The target was sarcosine oxidase from bacteria, an enzyme that breaks sarcosine down to glycine; the chain used may be only one domain of it. The binder was a minibinder of 90 residues, largely helical. Everything below, structures and changes in binding alike, was predicted by computer and never checked by measurement. Whether any of these designs really binds is unknown.

Target sequence: MSLRSPLEGCGTIEGPGGLLLRDLSLALREGVRGAGAREWLMASGHTLPDAPNQIVASGGSGWVMSLSHREFWLLQPDSEASSGRPTSEAVAAGVWPLYCQHSHAWLQLAGEERAEVMAKLCGVDLSEVVFPLGNVAQTQAARMSVIVAAHQNPSGQSVFSMFVDQSLARYLWEAIEDAMGEWLE

Starting binder, the first reference: QSLLEEFDEYEDGAKLVFYAFNYVVFRNGDDEIAEAIGKLYLKLAEENPNLTAKETLDFFVKEIKKLDPKNADEIIEKLFSQIKTILKYL

Computed backbone of the complex, before any changes:
């Protein structure tokens, strides 16, 4: 059964300098949590960040994001490699699947001015000097709890991936759209 | 009631309830309590391969009240809210 995006009907927003806000909420992702999660993922062939609040490329076209020492999200994992779902043995040992496909919306902002757009909404300095590729912040944007990851998309463009509770997705989309307005005139 | 009926209409409704539990308890709660309840659930599910969404929800409600009675009402409300959210986008 196919899921629907909480941002259905919002389309995309394009602007100068490669500014692009997209809805990736239907893109595959999986999560794993537990004291053994890191070891299990490494044994399964995934490349993992060295520390929490980091994101790295893993496999052919996906990423692994670490949100704590015990929690990892696999973003668009390679379908030919092992998924992020632990084996029944791993689950019995306390390495748990974490539901992140339907818990959060996934928004992605590209463009030269993406940090300036987000500066209107977020108190964390997301400039490339302070927040280079590979960084993750668990913070607030527009008064909503948001996970922000600086990484490259498959085309090699630098982007912010943003994850927010799916019930708040449209509020965040509209806030980012409003913030982008300075550049869309 | 209406919520549970909708979940039982979907294949793997018990699995969706378990996923909502993981979201609420593992991500926003105490890992030790979440792991304890999760282990009990896995044993229950192994013994009951046709476990329904209602049975799964009743199990989680019962175990949350037992292991974290101080916070149980808040956790249970969040669990129901997450289930409603999942159903909205199915």
């Amino acid at each position: 059964m196919s899921l629907r995006s909480p941002l259905e009907g919002c389309g995309t927003i394009e602007g100068p300098g490669g500014l692009l806000l997209r809805d990736l909420s239907l893109a595959l992702r999986e999560g794993v949590r537990g004291a053994g999660a890191r070891e299990w993922l490494m044994a399964s062939g995934h490349t993992l960040p060295d520390a929490p609040n980091q994101i790295v490329a893993s496999g052919g076209s996906g990423w692994v994001m670490s949100l704590s020492h015990r929690e990892f999200w696999l973003l668009q994992p390679d379908s030919e490699a092992s998924s992020g779902r632990p084996t029944s043995e791993a689950v019995a040992a306390g390495v748990w699947p974490l539901y992140c496909q339907h818990s959060h919306a996934w928004l992605q902002l590209a463009g030269e001015e993406r940090a300036e757009v987000m500066a209107k909404l977020c108190g964390v300095d997301l400039s490339e000097v302070v927040f280079p590729l590979g960084n993750v912040a668990q913070t607030q944007a527009a008064r909503m709890s948001v996970i922000v990851a600086a990484h490259q998309n498959p085309s090699g463009q630098s982007v912010f991936s943003m994850f927010v509770d799916q019930s708040l997705a449209r509020y965040l989309w509209e806030a980012i759209e409003d913030a982008m307005g300075e550049w869309l005139e | 009631q209406s919520l549970l009926e909708e979940f039982d209409e979907y294949e793997d409704g018990a699995k969706l309830v378990f996923y909502a539990f993981n979201y609420v308890v593992f991500r926003n709660g105490d890992d030790e309590i979440a792991e304890a309840i999760g282990k009990l659930y896995l044993k229950l599910a192994e013994e009951n391969p046709n476990l329904t969404a209602k049975e799964t929800l009743d199990f989680f409600v019962k175990e949350i009240k037992k292991l974290d009675p101080k916070n149980a009402d808040e956790i249970i409300e969040k669990l129901f809210s997450q289930i409603k959210t999942i159903l909205k986008y199915l």

The site on the target was mixed in character. Target Trp96 and Tyr99 offered aromatic surface, with Val91 and Pro97 close by. Target Arg33, Arg70 and Arg85 brought positive charge, while target Glu71 and Asp165 brought negative charge. The target's first residues, Met1 to Pro6, lay along one edge. The starting binder met this surface mainly with its helices 2, 3 and 5. Each mutant below was compared with the reference, meaning the best design so far.

### Leu42 to Tyr

Binder Leu42, in helix 3, packed against target Val91 and Trp96. The change swapped a greasy side chain for a larger aromatic one with a hydroxyl.

The Leu42 to Tyr mutant was predicted to engage the target about as strongly as the reference did, so the starting design stayed the reference. Tyr42 rested on the same two target residues, while binder Tyr23 lost its packing on target His104. The new side chain probably just replaced one nonpolar contact with a similar one.

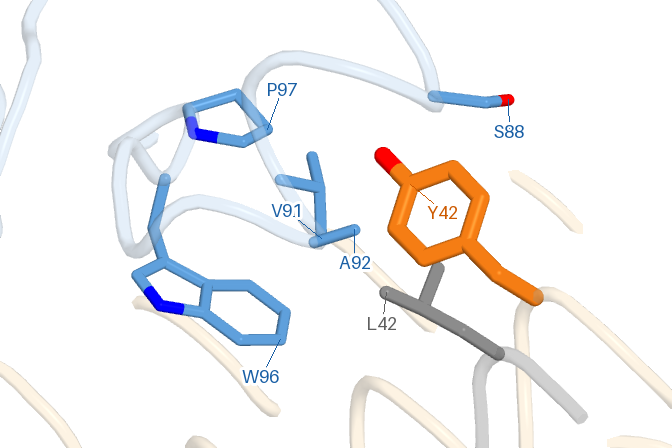
Leu42 to Tyr beside target Val91, Trp96 and Pro97, with the old side chain in gray, the new one in orange and the target's residues in blue. Each close-up shows one of several predicted models, with close polar atoms joined by dashes; only those that persist from model to model count as bonds in the text.

### Asp31 to Tyr with Ile86 to Asn

Binder Asp31, at the start of helix 3, formed salt bridges with target Arg33 and Arg70. Binder Ile86, in helix 5, packed on target Tyr99. This mutant changed both.

By the model's reckoning, the double mutant was a weaker binder than the reference, which was kept. Neither new side chain was placed with confidence, so their contacts can't be described. Losing a negative charge opposite two arginines likely hurt, but the two changes were not separated.

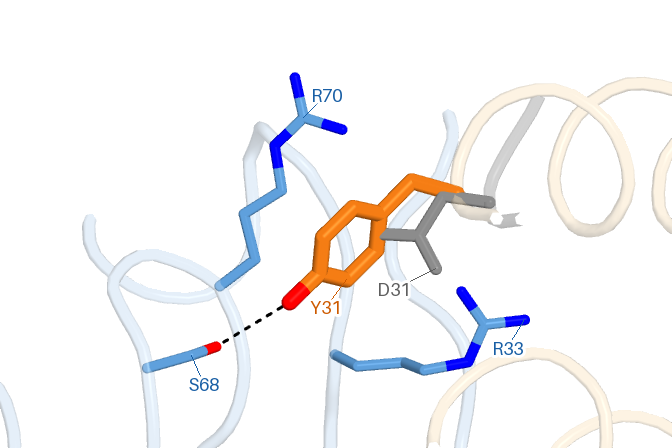
Asp31 to Tyr near target Arg33, Ser68 and Arg70.

### Tyr23 to Ala with Arg27 to Tyr

Both residues sat in binder helix 2. Tyr23 packed on target Ser103 and His104 and hydrogen-bonded to target Asp165. Arg27 made a salt bridge with target Glu71.

With both changes in place, predicted binding to the target was weaker than for the reference, and the starting design was kept again. The model gave no trustworthy position for either new residue. Alanine can't replace tyrosine's polar contact, and tyrosine lacks arginine's charge, so either loss may have contributed.

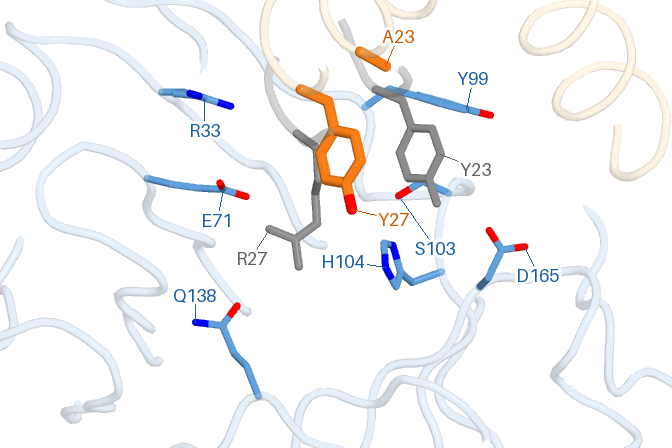
Tyr23 to Ala and Arg27 to Tyr, with target Glu71, Ser103, His104 and Asp165 among the residues shown.

### Tyr89 to Ala

Binder Tyr89, near the end of helix 5, packed on target Pro6 and Gln166. Its backbone also hydrogen-bonded to the backbone of target Arg4.

Tyr89 to Ala: a worse binder, by prediction. The reference did not change. The position of Ala89 was uncertain in the model. As this was a single change, the drop belonged to it, and the likely reason was the loss of a large aromatic surface.

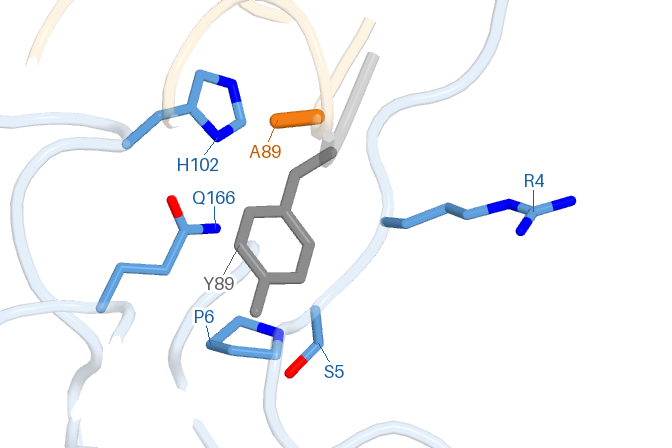
Tyr89 to Ala beside target Arg4, Pro6 and Gln166.

### Gln82 to Lys

Binder Gln82, in helix 5, only grazed target His102 and Ser103. The change put a positive charge in place of a neutral polar group.

Our model suggested that Gln82 to Lys enhanced recognition of the target, and the mutant became the new reference. Lys82 formed a salt bridge with target Asp165 and a hydrogen bond to the backbone of target Ser103. Pairing opposite charges was the probable gain. Binder Leu90 also came to pack on target Met1.

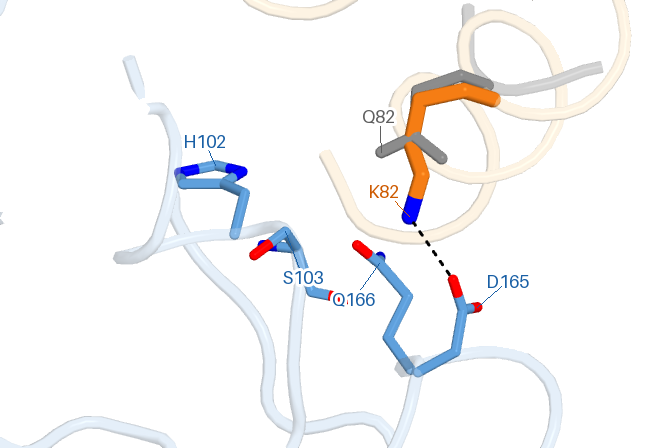
Gln82 to Lys near target His102, Ser103 and Asp165.

### Phe18 to Glu with Leu90 to His

In this reference, binder Phe18 in helix 2 packed on target Pro86, and binder Leu90, at the chain's end, packed on target Met1. Both gave way to polar residues.

The double mutant was predicted to engage the target more strongly than the reference did, and both changes were carried forward. Glu18 hydrogen-bonded to target Tyr99 and packed on it. His90 hydrogen-bonded to target His102 and packed on target Met1, Leu3 and His102. Binder Tyr19 gained a hydrogen bond to target His102 too. The new polar contacts may account for the gain, though how it divided between the two changes is unknown.

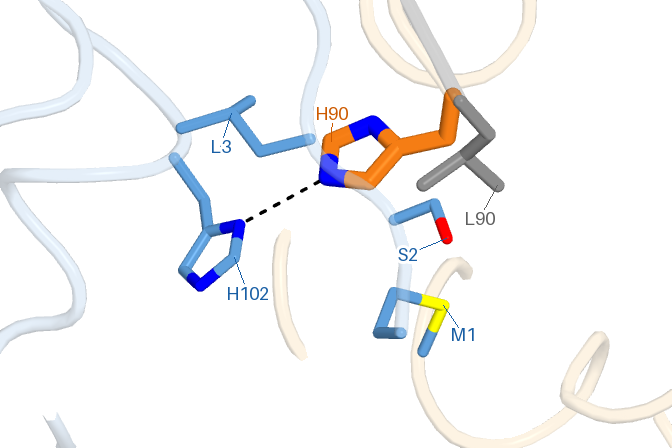
Leu90 to His among target Met1, Leu3 and His102.

### Arg27 to Leu with Ile86 to Tyr

Binder Arg27 held its salt bridge with target Glu71 and packed on target Leu98. Binder Ile86 now made only slight contact with target His102 and Gln166.

By the model's reckoning, this mutant was a far weaker binder than the reference, which stayed in place. Neither new side chain had a dependable position. Leucine carries no charge to answer Glu71, a plausible cause that also fits the earlier tyrosine mutant, but here again position 27 was not changed alone.

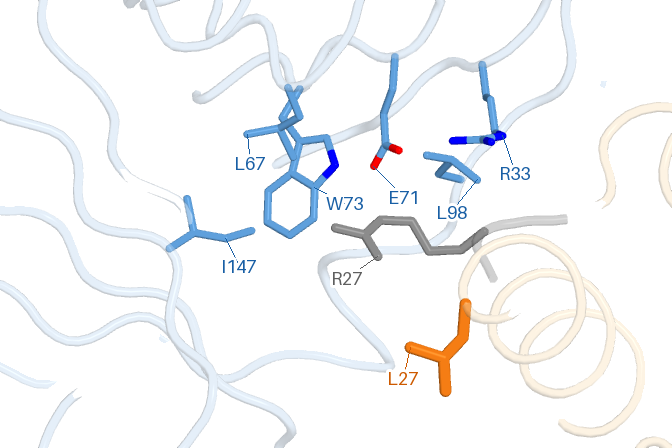
Arg27 to Leu, laid onto the earlier design's pose, near target Glu71, Trp73 and Leu98.

### Ala45 to Val

Binder Ala45, in helix 3, came only marginally near target Arg85. Valine is slightly larger and equally nonpolar.

With Ala45 to Val in place, predicted binding to the target was about the same as for the reference, so alanine was kept. Val45 held no lasting contact with the target, which fits a position at the margin of the interface.

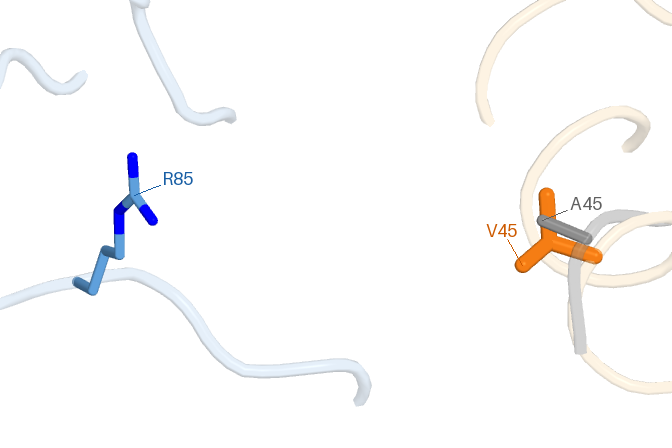
Ala45 to Val, with target Arg85 nearby.

### Leu42 to Tyr, on the newer reference

The change at position 42 was made again, now in a binder carrying Glu18, Lys82 and His90. Here Leu42 packed on target Val91.

Leu42 to Tyr: a better binder, by prediction, and the new reference. Tyr42 packed on target Val91 and Pro97 and hydrogen-bonded to target Tyr99, a bond absent when the same change was made in the starting design. That polar contact may explain the different result. Elsewhere, binder Ala34 gained packing on target Trp96, while Lys82 lost its hydrogen bond to the backbone of Ser103.

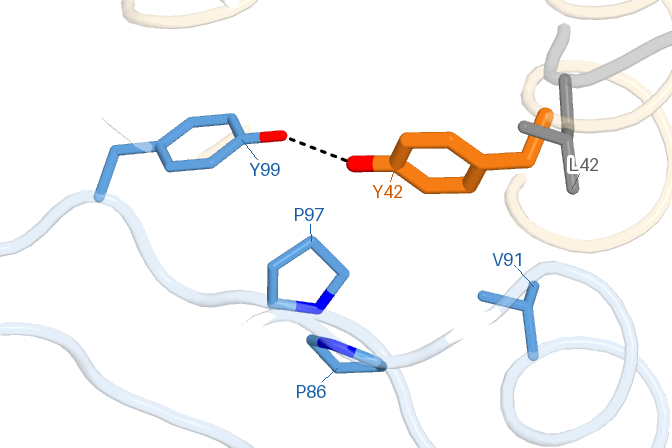
Leu42 to Tyr beside target Val91, Pro97 and Tyr99.

### Gly29 to Asp

Binder Gly29 lay in the loop between helices 2 and 3 and had no steady contact with the target. Aspartate adds a side chain and a negative charge.

Our model suggested that Gly29 to Asp severely hindered recognition of the target, and glycine was retained. Asp29 didn't touch the target either. Contacts were lost elsewhere, including binder Tyr19's hydrogen bond to target His102 and binder Asn22's packing on target Leu98. The contacts don't show why a change in this loop had so large an effect.

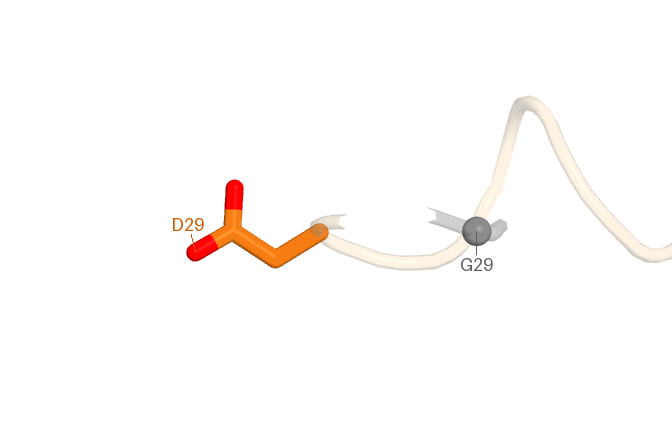
Gly29 to Asp, with the old binder laid onto the new pose and no target residue close enough to be drawn.

### Phe7 to Ile with Glu35 to Ile

Binder Phe7, in helix 1, did not touch the target. Binder Glu35, in helix 3, packed on target Gly94 and Trp96.

The double mutant was predicted to engage the target far less strongly than the reference did, and neither change was kept. Both isoleucines were placed without confidence. The contacts do not explain the size of the drop, nor which change caused it.

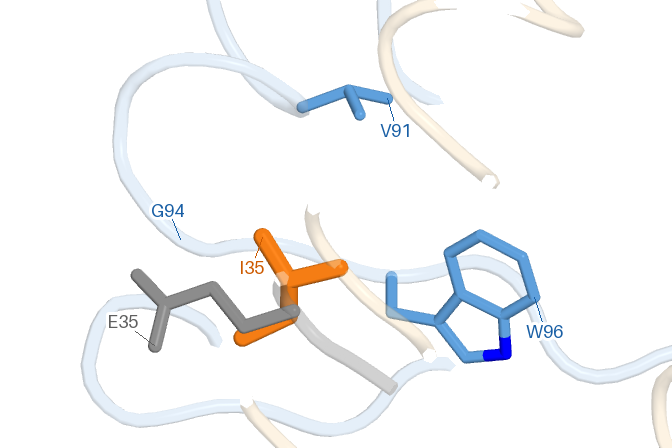
Glu35 to Ile near target Val91, Gly94 and Trp96.

### Glu18 to Ile with Asp31 to Val

Binder Glu18 hydrogen-bonded to target Tyr99 and packed on it. Binder Asp31 formed salt bridges with target Arg33 and Arg70. This mutant replaced both acids with nonpolar residues.

By the model's reckoning, it was a far weaker binder than the reference, which remained. The new side chains had no reliable placement. Valine, like the tyrosine tried earlier at position 31, has no charge to offer the two arginines, which probably mattered, but the loss of Glu18 can't be separated from it.

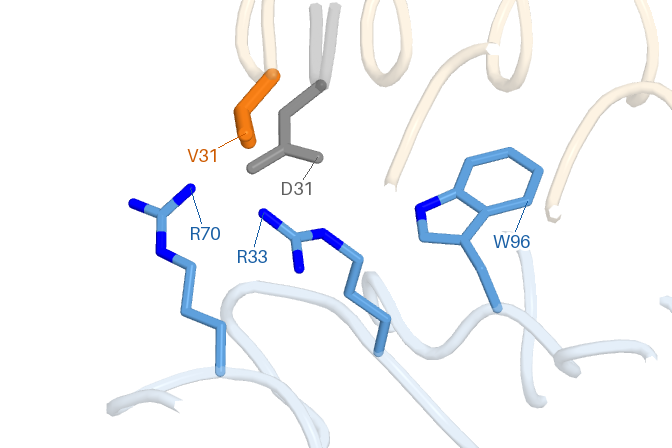
Asp31 to Val near target Arg33, Arg70 and Trp96.

### Lys82 to Arg with Thr85 to Ile

Both residues sat in binder helix 5. Lys82 held a salt bridge with target Asp165, and Thr85 packed on target Gln166.

With both changes in place, predicted binding to the target was stronger than for the reference, and the pair was carried forward. Arg82 kept the salt bridge, and Ile85 packed on target Ser167 as well as Gln166. The larger nonpolar side chain may have helped, but the two contributions were not told apart.

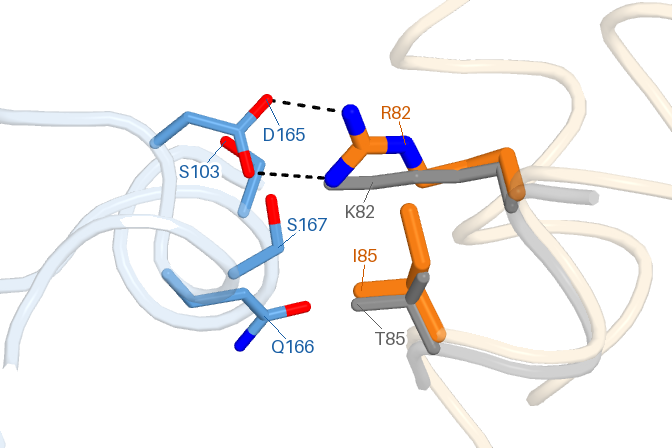
Lys82 to Arg and Thr85 to Ile beside target Ser103, Asp165, Gln166 and Ser167.

### Asn22 to Tyr

Binder Asn22, in helix 2, hydrogen-bonded to the backbone of target Pro97 and Tyr99 and packed on target Leu98 and Tyr99.

Asn22 to Tyr: a far worse binder, by prediction. Asparagine stayed. Tyr22 packed on target Trp96 and Pro97, but the hydrogen bonds to the target backbone were gone, as was Glu18's contact with target Tyr99. A bulky ring was apparently a poor substitute for a small polar side chain.

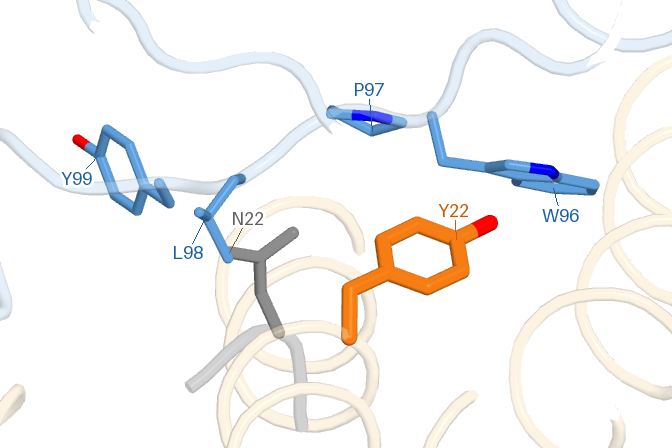
Asn22 to Tyr near target Trp96, Pro97, Leu98 and Tyr99.

### Asn22 to Phe with Ile85 to Gln

Binder Asn22 had the same contacts as before, and binder Ile85 packed on target Gln166 and Ser167.

Our model suggested that this pair strongly hindered recognition of the target, and the reference was kept. Phe22 packed on target Trp96 and Pro97 without the backbone hydrogen bonds, while Gln85 made only faint contact with its old neighbors. Losing the polar contacts of Asn22 probably weighed here too, though Gln85 may have added to the harm.

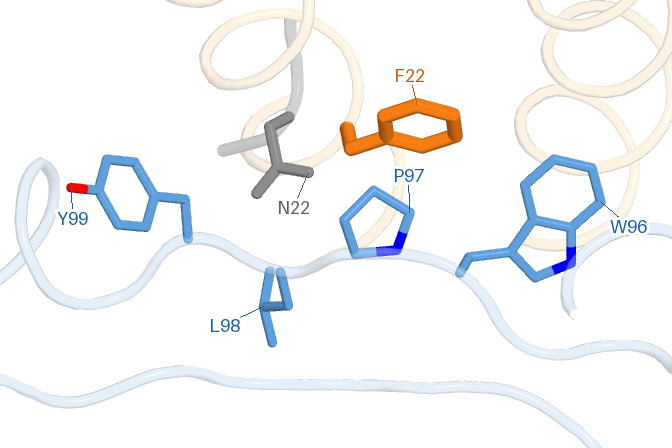
Asn22 to Phe near target Trp96, Pro97, Leu98 and Tyr99.

### Lys15 to Glu with Asn22 to Tyr

Binder Lys15, in helix 2, sat near target Arg85, a pairing of like charges. Asn22 was again replaced by tyrosine.

The double mutant was predicted to engage the target far less strongly than the reference did, and it was set aside. Glu15 found no steady partner on the target. Tyr22 took the same place against target Trp96 and Pro97, again without the backbone hydrogen bonds. Whatever Glu15 did by itself remains unknown.

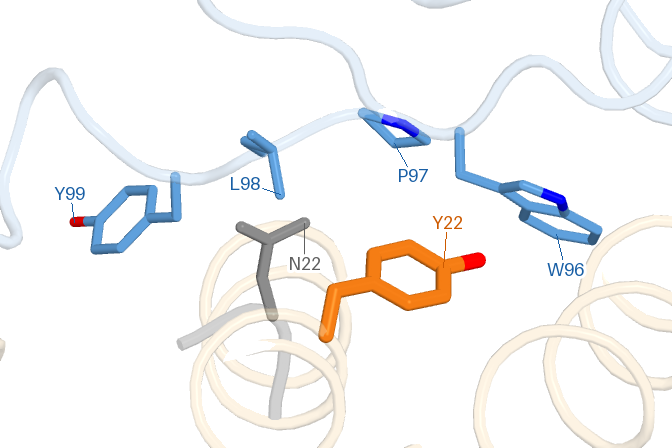
Asn22 to Tyr, from the mutant with Lys15 to Glu, near target Trp96, Pro97, Leu98 and Tyr99.

### Asn22 to Tyr with Leu57 to Phe

Binder Leu57, in helix 4, was away from the target. Asn22 still bonded to the backbone of target Pro97 and Tyr99.

By the model's reckoning, this mutant was a far weaker binder than the reference, which was unchanged. Phe57 stayed clear of the target, and Tyr22 once more lost the polar contacts of asparagine. That loss likely contributed, as tyrosine at position 22 had done similar harm alone.

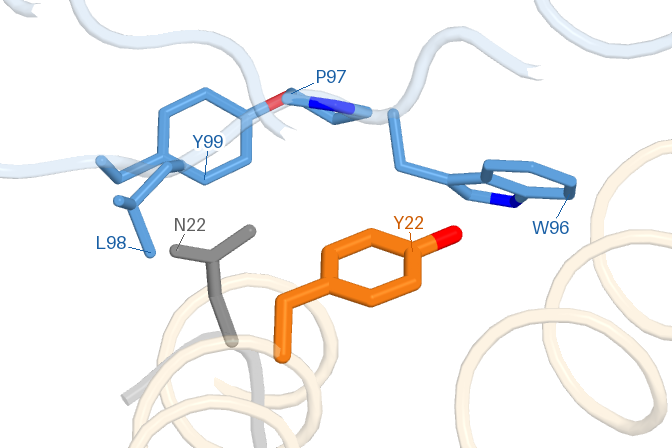
Asn22 to Tyr, from the mutant with Leu57 to Phe, near target Trp96, Pro97, Leu98 and Tyr99.

### Ala45 to Val, on the newer reference

This change was repeated in the binder carrying Tyr42, Arg82 and Ile85. Ala45 now had no steady contact with the target.

With Ala45 to Val in place, predicted binding to the target was about the same as for the reference, and alanine was kept. Valine made no steady contact either, so there was little for the change to alter.

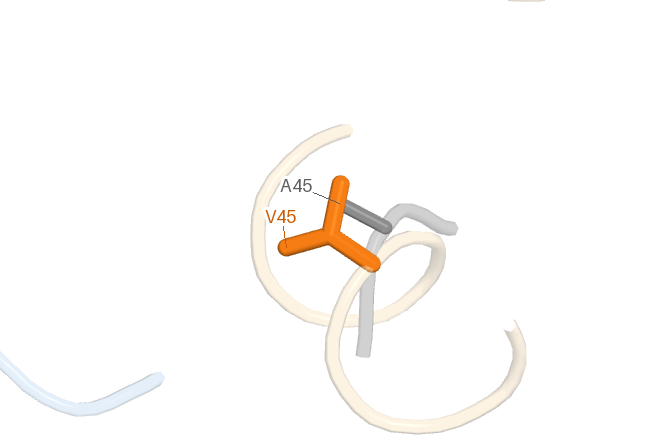
Ala45 to Val, with no target residue close enough to be drawn.

### The final design

The best design was the reference carrying Glu18, Tyr42, Arg82, Ile85 and His90. It was predicted to bind far better than the starting design.

Final binder: QSLLEEFDEYEDGAKLVEYAFNYVVFRNGDDEIAEAIGKLYYKLAEENPNLTAKETLDFFVKEIKKLDPKNADEIIEKLFSRIKIILKYH

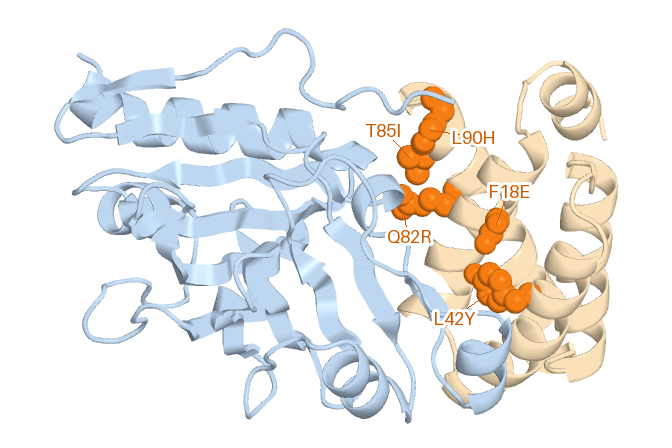
The whole final complex, with the target in pale blue, the binder in pale orange and the side chains that differ from the start as orange spheres.

### What this target wants from a binder

The predictions favored a binder that matched the target's charges and kept its polar contacts. Opposite target Asp165, they favored a positive side chain at position 82: lysine helped on its own, while arginine's advantage over lysine was never isolated from Ile85. They also favored Arg27 facing target Glu71 and Asp31 facing target Arg33 and Arg70, although both positions were only ever changed along with another.

Position 22 called for a small polar side chain that could reach the target backbone at Pro97 and Tyr99. Aromatic replacements there are best avoided, since tyrosine alone was predicted to do great harm. Position 89 favored a large aromatic residue over alanine. Tyrosine at position 42 was favored only once other changes were in place, a reminder that a neutral result can depend on its surroundings.

Glu18 with His90, and Ile85 with Arg82, were favored as pairs, so their separate worth is open. Gly29 is best left alone even though it doesn't touch the target, and replacing Glu35 with isoleucine looks risky, though it was tried only together with a change at Phe7. Position 45 tolerated either alanine or valine, and so offered little to gain.